# Mutating a nanobody against a Rap1a/Tai family immunity protein

The target was a Rap1a/Tai family immunity protein from Terasakiella pusilla.

Target sequence: MTVKILGAALLAATLTLGVTQDAAAQQKSNPFKTGGDLAHACAYYRADPSALTPLQLIQMSICTAYLSGATEMYATIDEDLKKKDICFPKNISFNNKGLANMYLNTAYEYPALAGFPLRDAVYNALSVNFPCEN

Starting nanobody, numbered sequentially along the chain: QVQLAETGGGLVQPGGARTLSCAASESVSSIFVMGWYRQAPGKPRELVAEIFRTSRLYYGDSLKGRFTISRDNAANTVNLQMNNLAPEDTALYYCNAVDLAGGGRYNYWGQGTQVTVSS

In silico complex, binder last:
């Protein structure tokens, strides 16, 4: 009696854990949390655009949105209260492929960025590519 | 100009510990990234550990959690604590700094300090 109930509960728990693990694995297969995830998304700018699937085009858009948003924020922050670490040249015009290539080249030079949170990875990439004269 | 001076090398017995220290002529808290590299005879130079000015750390794959990098702002040093040393850790250890002052990217190296783990 108790063995049959325990057997059914173990089977149900195993199935539940399997489903939960599959859902977690599915979420991890499309994460966007680290500098490596950003590099993966940005890498599609180096592929033939005519060969990209809709999902891969979404990855390119994620790359663009994150990098464009970050550069706009840093470019428009003009406060005297904190030391500046990122200094863009005057009249710079960013394009999406250029930003993606900047990040990819930096991530290649600094493999450490792959494990950093997105904020830290992009901060380091922008500061090394756009240093300030002090 | 960043000048780097390594100390703490020497002969150590297997299983021992040693702390390497890198003193810098500029504030270690403002340098973009500082780190430790090593080169064993006949082998290419390899990254051991680095610390970014954001305090994010990175370790080379071969260390198996035995080494710890840290920044000491009061002493103005970047330190490498090495534990459970083995003969394969024998190498010339170099301090490295990438500084961004002056709107550029400047790479500086110390002269290196030898760590020798007796067999």
């Amino acid at each position: 009696m108790t063995v049959k109930i325990l057997g059914a509960a173990l089977l149900a728990a195993t199935l539940t854990l399997g489903v939960t693990q599959d859902a977690a694995a599915q979420q991890k297969s499309n994460p966007f949390k680290t500098g490596g995830d950003l590099a993966h998304a940005c890498a599609y700018y180096r592929a033939d655009p005519s060969a990209l699937t809709p999902l891969q085009l979404i990855q390119m858009s994620i790359c663009t949105a994150y990098l464009s948003g970050a550069t706009e924020m840093y470019a428009t922050i003009d406060e005297d209260l904190k030391k500046k670490d990122i200094c863009f040249p005057k009249n710079i015009s960013f394009n999406n492929k250029g930003l993606a290539n900047m990040y990819l080249n930096t991530a290649y030079e600094y493999p450490a960025l792959a494990g950093f949170p997105l904020r830290d990875a992009v901060y380091n990439a922008l500061s090394v590519n756009f240093p300030c004269e002090n | 100009q960043v000048q780097l001076a390594e100390t703490g090398g020497g002969l150590v017995q297997p299983g021992g510990a040693r702390t390497l220290s890198c003193a810098a002529s500029e504030s270690v808290s403002s340098i973009f990234v500082m780190g430790w590299y090593r080169q064993a005879p006949g082998k290419p130079r390899e990254l051991v550990a680095e610390i970014f000015r954001t305090s994010r750390l990175y370790y080379g794959d071969s260390l198996k959690g035995r080494f710890t990098i840290s920044r000491d702002n009061a002493a103005n040093t970047v330190n490498l604590q090495m534990n459970n040393l083995a003969p394969e850790d024998t190498a010339l250890y170099y301090c490295n700094a990438v500084d961004l002052a002056g709107g550029g990217r400047y790479n500086y190296w110390g002269q290196g300090t030898q760590v020798t783990v007796s067999s």

All structures and binding outcomes described here were predicted by a model, not measured.

## CDR3 and CDR1 around target Tyr110 and Val128

Step 1 introduced p.Leu100Tyr/p.Gly104Leu into the binder's CDR3, where Leu100 lay against target Val128 and Gly104 grazed target Pro131. The pair was predicted to be tolerated, without gain, so the starting design stayed. Tyr100 hydrogen-bonded to target Tyr110 and touched Val128 and Pro131, while Leu104 found no lasting partner. Losses elsewhere, including the backbone hydrogen bond from binder Gly103 to target Cys132, may have offset the new contacts.

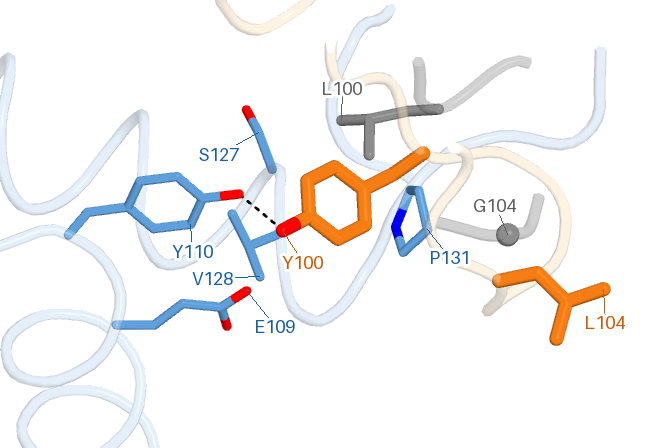
Mutations p.Leu100Tyr/p.Gly104Leu, old side chains gray and new ones orange, with target Tyr110, Val128 and Pro131 in blue. Dashes in these pictures mark polar contacts in a single prediction; the discussion ignores those that don't recur across predictions.

Step 2 was p.Val33Tyr/p.Arg105Trp. Binder Val33, in CDR1, brushed target Tyr110, and Arg105 formed a salt bridge with target Glu109 while resting on Val128. The variant was a far poorer predicted binder and could not be placed reliably. Either the lost charge or crowding by the new rings could have been responsible.

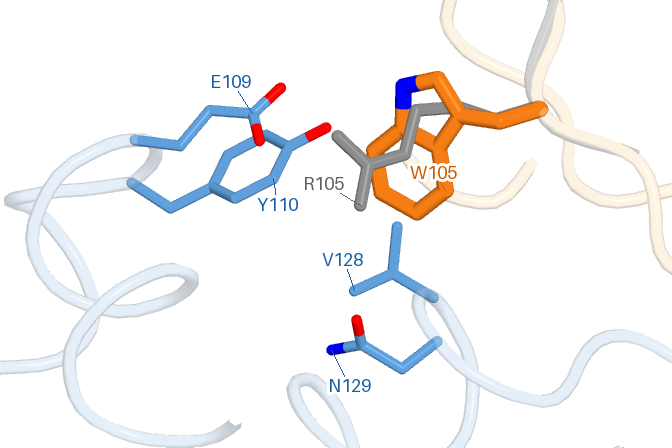
Mutation p.Arg105Trp, overlaid on the earlier pose, with target Glu109, Tyr110 and Val128.

In step 3, p.Leu100Arg alone replaced the leucine on target Val128. By the model, binding became much less likely, and no convincing pose emerged. This largely nonpolar patch probably could not compensate for stripping water from a charged group.

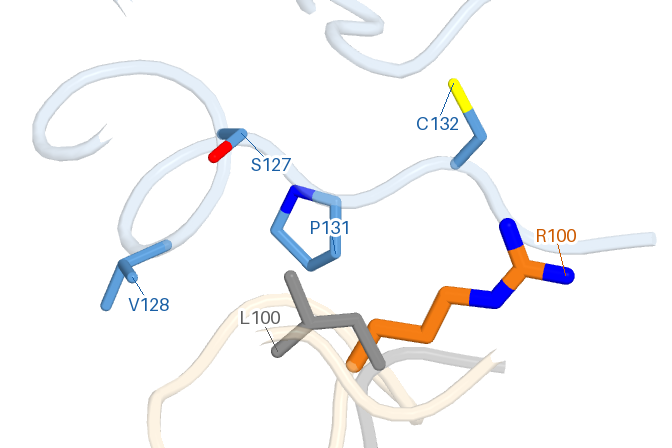
Mutation p.Leu100Arg beside target Ser127, Val128 and Pro131.

## The loops facing target Asp120 and Tyr123

Step 4 combined p.Arg56His/p.Ala101Ser. Binder Arg56, in CDR2, lay on target Phe116 and Pro117 and paired with Asp120, close to the like charge of target Arg119; binder Ala101 had no steady contact. The modelled interface improved, and this became the best design so far. His56 kept the packing and hydrogen-bonded to Asp120, while Ser101 skimmed target Cys132 and Glu133. Binder Thr54 gained a hydrogen bond to target Asn124, which binder Phe52 no longer pressed against. Relief of charge repulsion plausibly helped, though neither mutation was tested alone.

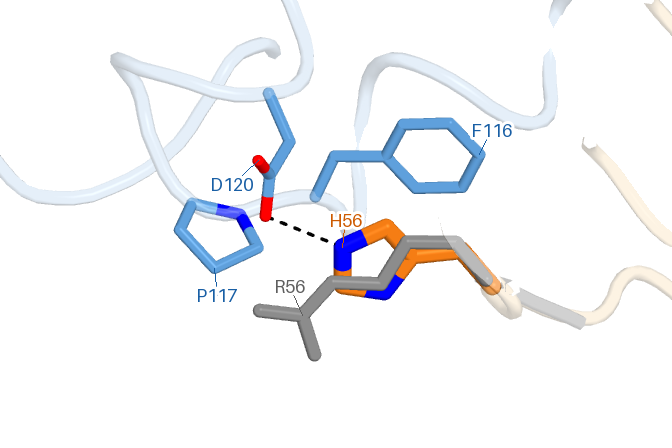
Mutation p.Arg56His with target Phe116, Pro117 and Asp120.

Step 5 tried p.Phe32Trp/p.Arg53Ser. Binder Phe32 sat among target Tyr110, Asn124 and Val128, and Arg53 hydrogen-bonded to target Tyr123. The pair was predicted to be severely damaging, leaving no dependable pose. Tryptophan may have been too large for its site, or serine too short to reach Tyr123.

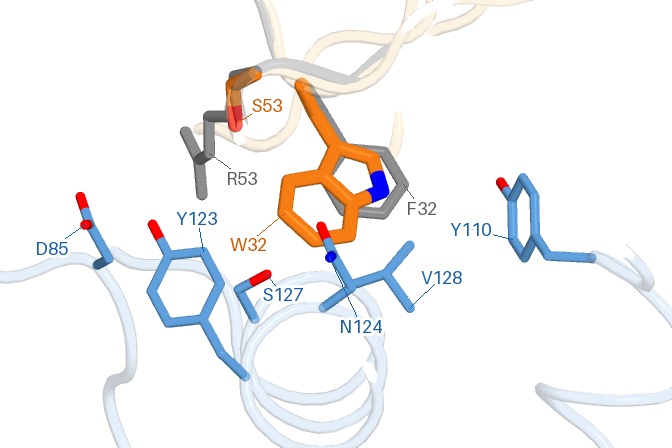
Mutations p.Phe32Trp/p.Arg53Ser, overlaid on the earlier pose, with target Tyr110, Tyr123, Asn124 and Val128.

## Contacts with target Glu109, Ser127 and Val128

Step 6, p.Arg105Ala, truncated the binder side chain that spanned target Glu109 and Val128. The result was a much poorer predicted binder with no trustworthy placement. As a single mutation, it suggested that the salt bridge, the long side chain's packing, or both anchored CDR3.

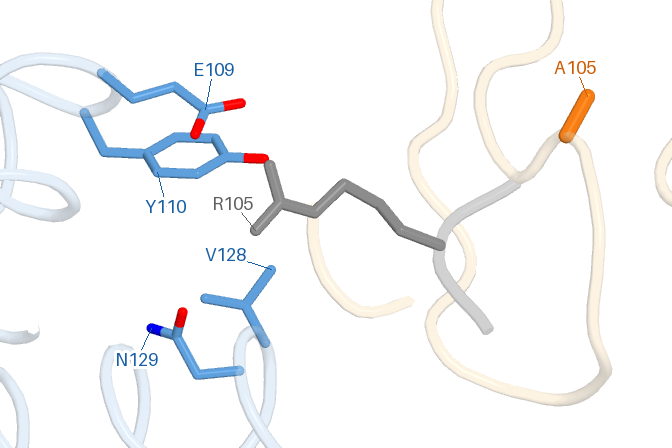
Mutation p.Arg105Ala, overlaid on the earlier pose, with target Glu109 and Val128.

Step 7, p.Ser101Val/p.Arg105Lys, changed the same arginine and the serine skimming target Cys132 and Glu133. Predicted binding was essentially unchanged, and the pair was not kept. Lys105 preserved both of arginine's contacts, and Val101 remained peripheral. A long, positive side chain apparently sufficed at 105.

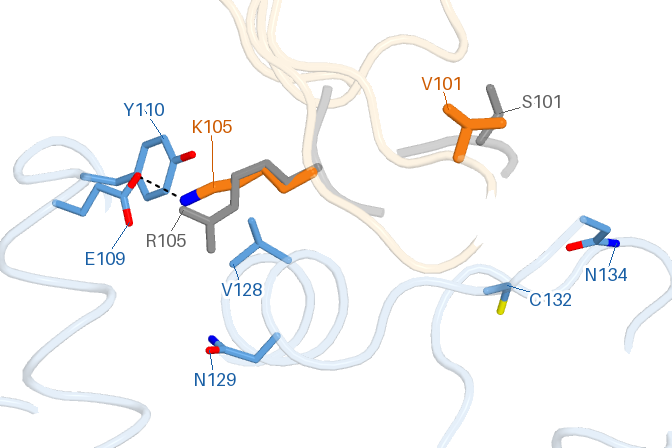
Mutations p.Ser101Val/p.Arg105Lys with target Glu109, Val128, Cys132 and Asn134.

Step 8 made p.Leu57Glu/p.Leu100Ile. Binder Leu57 only grazed target Phe116, whereas Leu100 now rested on target Ser127 and Val128. The combination was predicted to be advantageous and was carried forward. Ile100 kept the same partners, and Glu57 had no stable contact. The branched isoleucine may have fitted better, or glutamate suited an exposed position, but the contacts did not explain the gain.

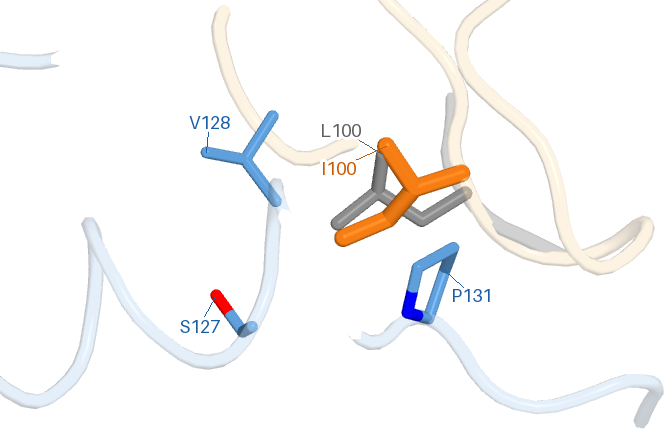
Mutation p.Leu100Ile with target Ser127, Val128 and Pro131.

## CDR2 along target Pro111 to Tyr123

Step 9 was p.Tyr58Asp/p.Gly103Pro. Binder Tyr58 covered target Pro111 and Ala112, and Gly103 made its backbone hydrogen bond to target Cys132. The model found this variant far less likely to bind and gave no reliable pose. Aspartate would offer charge to a nonpolar surface, while proline restricts the backbone and lacks an amide hydrogen; either could have hurt.

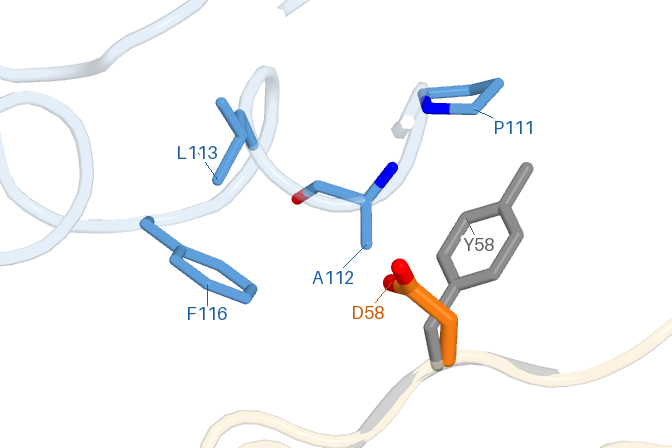
Mutation p.Tyr58Asp, overlaid on the earlier pose, with target Pro111, Ala112 and Phe116.

Step 10, p.Val33Ala/p.Arg53Phe, altered two light contacts: binder Val33 with target Tyr110, and binder Arg53 with target Asp85, Tyr123 and Ser127. The modelled interface deteriorated sharply. Ala33 lost touch with the target, although Phe53 packed against all of arginine's neighbours. A nonpolar ring beside Asp85, or a gap left at 33, may have outweighed the added packing.

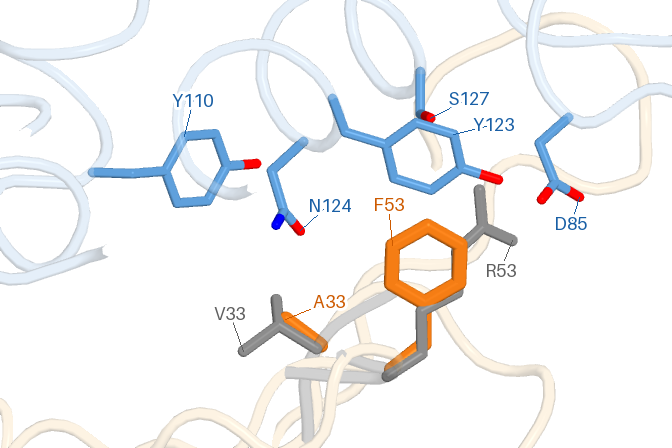
Mutations p.Val33Ala/p.Arg53Phe with target Asp85, Tyr110, Tyr123 and Ser127.

In step 11, p.His56Asn replaced the histidine that touched target Phe116 and Pro117 and hydrogen-bonded to Asp120. This was a better predicted binder and became the best design so far. Asn56 gave up Pro117 but kept Phe116 and the hydrogen bond, and binder Thr54 now also met Asp120. The smaller polar side chain perhaps let CDR2 settle closer.

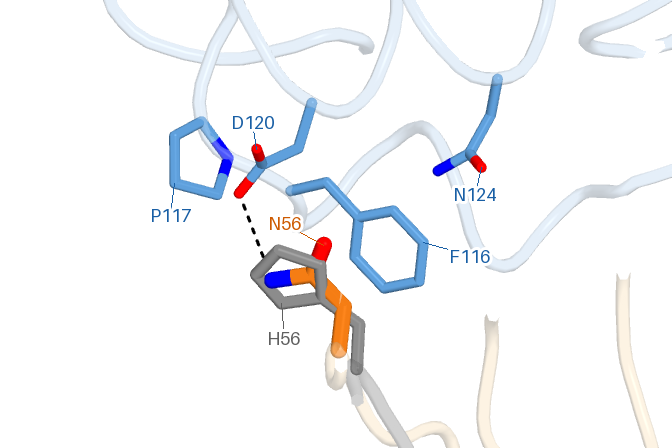
Mutation p.His56Asn with target Phe116, Pro117 and Asp120.

Step 12, p.Tyr58Pro, removed the ring lying over target Pro111 and Ala112. It was predicted to be highly damaging, and the binder's position became uncertain. Lost aromatic packing, a distorted backbone, or both were likely causes.

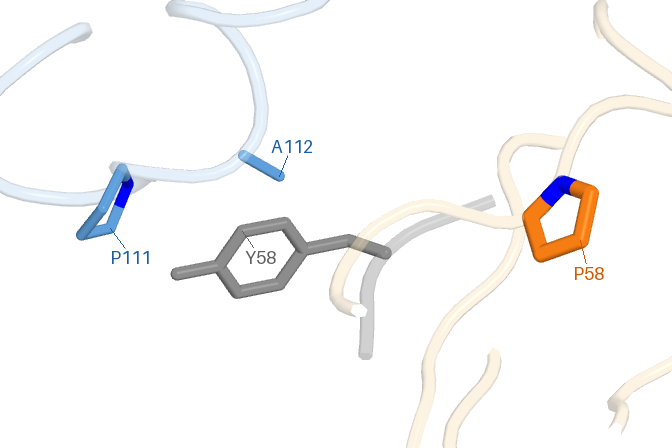
Mutation p.Tyr58Pro, overlaid on the earlier pose, with target Pro111 and Ala112.

Step 13, p.Tyr58Ile/p.Gly104Leu, replaced that tyrosine and the glycine grazing target Pro131. Binding was much less likely, by the model. Ile58 touched target Ala112 and Phe116 but not Pro111, and Leu104 made no steady contact. The backbone hydrogen bonds from binder Ser101 and Gly103 to target Asn134 and Cys132 disappeared. Leu104 had been tolerated in step 1, hinting that the missing ring mattered, although the Cys132 bond was lost both times.

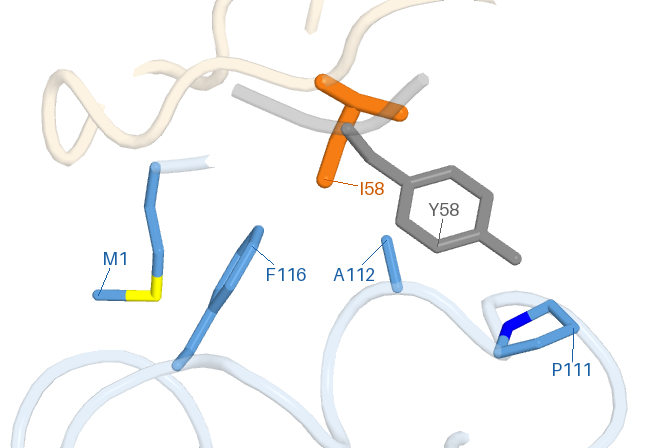
Mutation p.Tyr58Ile with target Pro111, Ala112 and Phe116.

## Binder residues around target Tyr110

Step 14 tested p.Val33Phe/p.Gly103Leu, at the valine brushing target Tyr110 and the glycine bonded to target Cys132. The modelled interface deteriorated greatly. Phe33 pressed on Tyr110, but binder Phe52 lost that contact, Leu103 had no lasting partner, and Ile100 left target Ser127 and Val128. The new ring may have displaced its neighbours, or leucine may have reshaped CDR3.

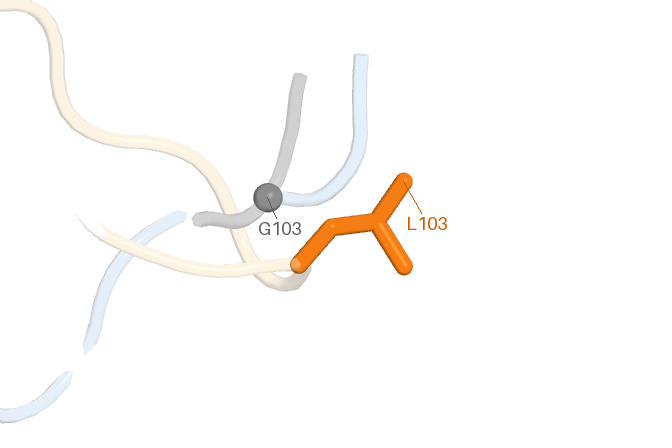
Mutation p.Gly103Leu, with the old binder overlaid on the new pose and no target residue near enough to draw.

Step 15 was p.Val33His/p.Phe52Arg. Binder Val33 lightly touched target Tyr110, while Phe52 lay against target Tyr110, Ala112 and Phe116. The variant was a far poorer predicted binder, without a credible pose. Polar or charged groups probably suited this hydrophobic cluster badly, though the two effects could not be separated.

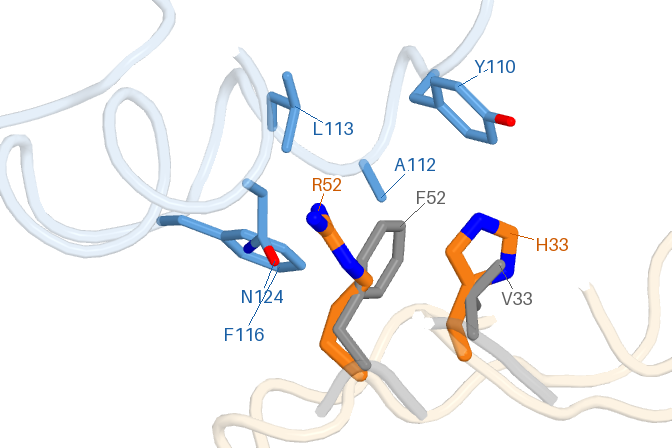
Mutations p.Val33His/p.Phe52Arg, overlaid on the earlier pose, with target Tyr110, Ala112 and Phe116.

Step 16, p.Val98Gly, removed a CDR3 side chain that scarcely reached target Tyr110. The change was predicted to be very damaging. Gly98 made no steady contact, and binder Phe32, Ile100 and Ser101 lost their respective contacts with target Asn124, Ser127 and Asn134. A new salt bridge from binder Arg53 to target Asp85 did not compensate. Valine probably supported the loop's shape in a way that flexible glycine could not.

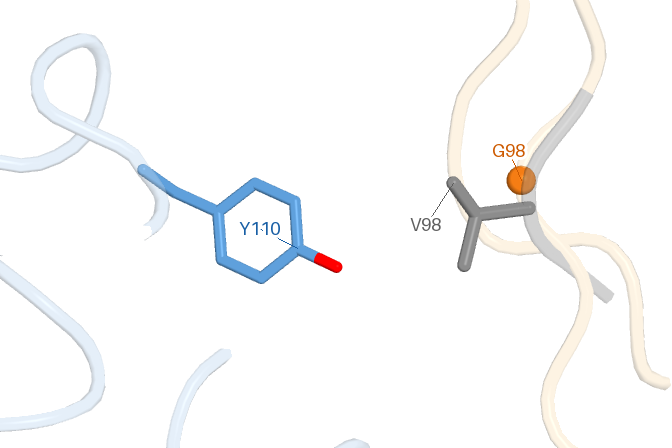
Mutation p.Val98Gly with target Tyr110.

## The whole interface

The best design overall came from step 11 and carried p.Arg56Asn/p.Leu57Glu/p.Leu100Ile/p.Ala101Ser relative to the start. It was a far better predicted binder than the starting nanobody, with a confidently modelled interface.

Final sequence: QVQLAETGGGLVQPGGARTLSCAASESVSSIFVMGWYRQAPGKPRELVAEIFRTSNEYYGDSLKGRFTISRDNAANTVNLQMNNLAPEDTALYYCNAVDISGGGRYNYWGQGTQVTVSS

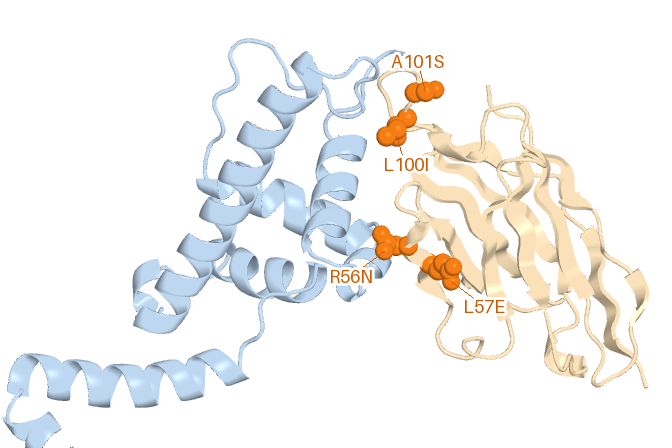
The final complex, target pale blue and binder pale orange, with side chains that differ from the start as orange spheres.

The predictions favored a binder with an aromatic centre: Phe32 against target Tyr110, Asn124 and Val128, Phe52 against target Tyr110, Ala112 and Phe116, and Tyr58 over target Pro111 and Ala112. Around it, they favored a compact, neutral hydrogen-bonding residue at 56 facing target Asp120, a hydrophobic residue such as isoleucine at 100 on target Val128, and arginine or lysine at 105 opposite target Glu109. Hydrogen bonds completed the modelled interface, from binder Arg53 and Thr54 to target Tyr123 and Asn124, and from the backbones of binder Ser101 and Gly103 to target Asn134 and Cys132.

The clearest things to avoid in the binder, by the model, were arginine at 100, alanine at 105, proline at 58 and glycine at 98. The predictions also favored leaving Phe32, Val33, Phe52, Arg53 and Gly103 unchanged, although that evidence came only from paired mutations.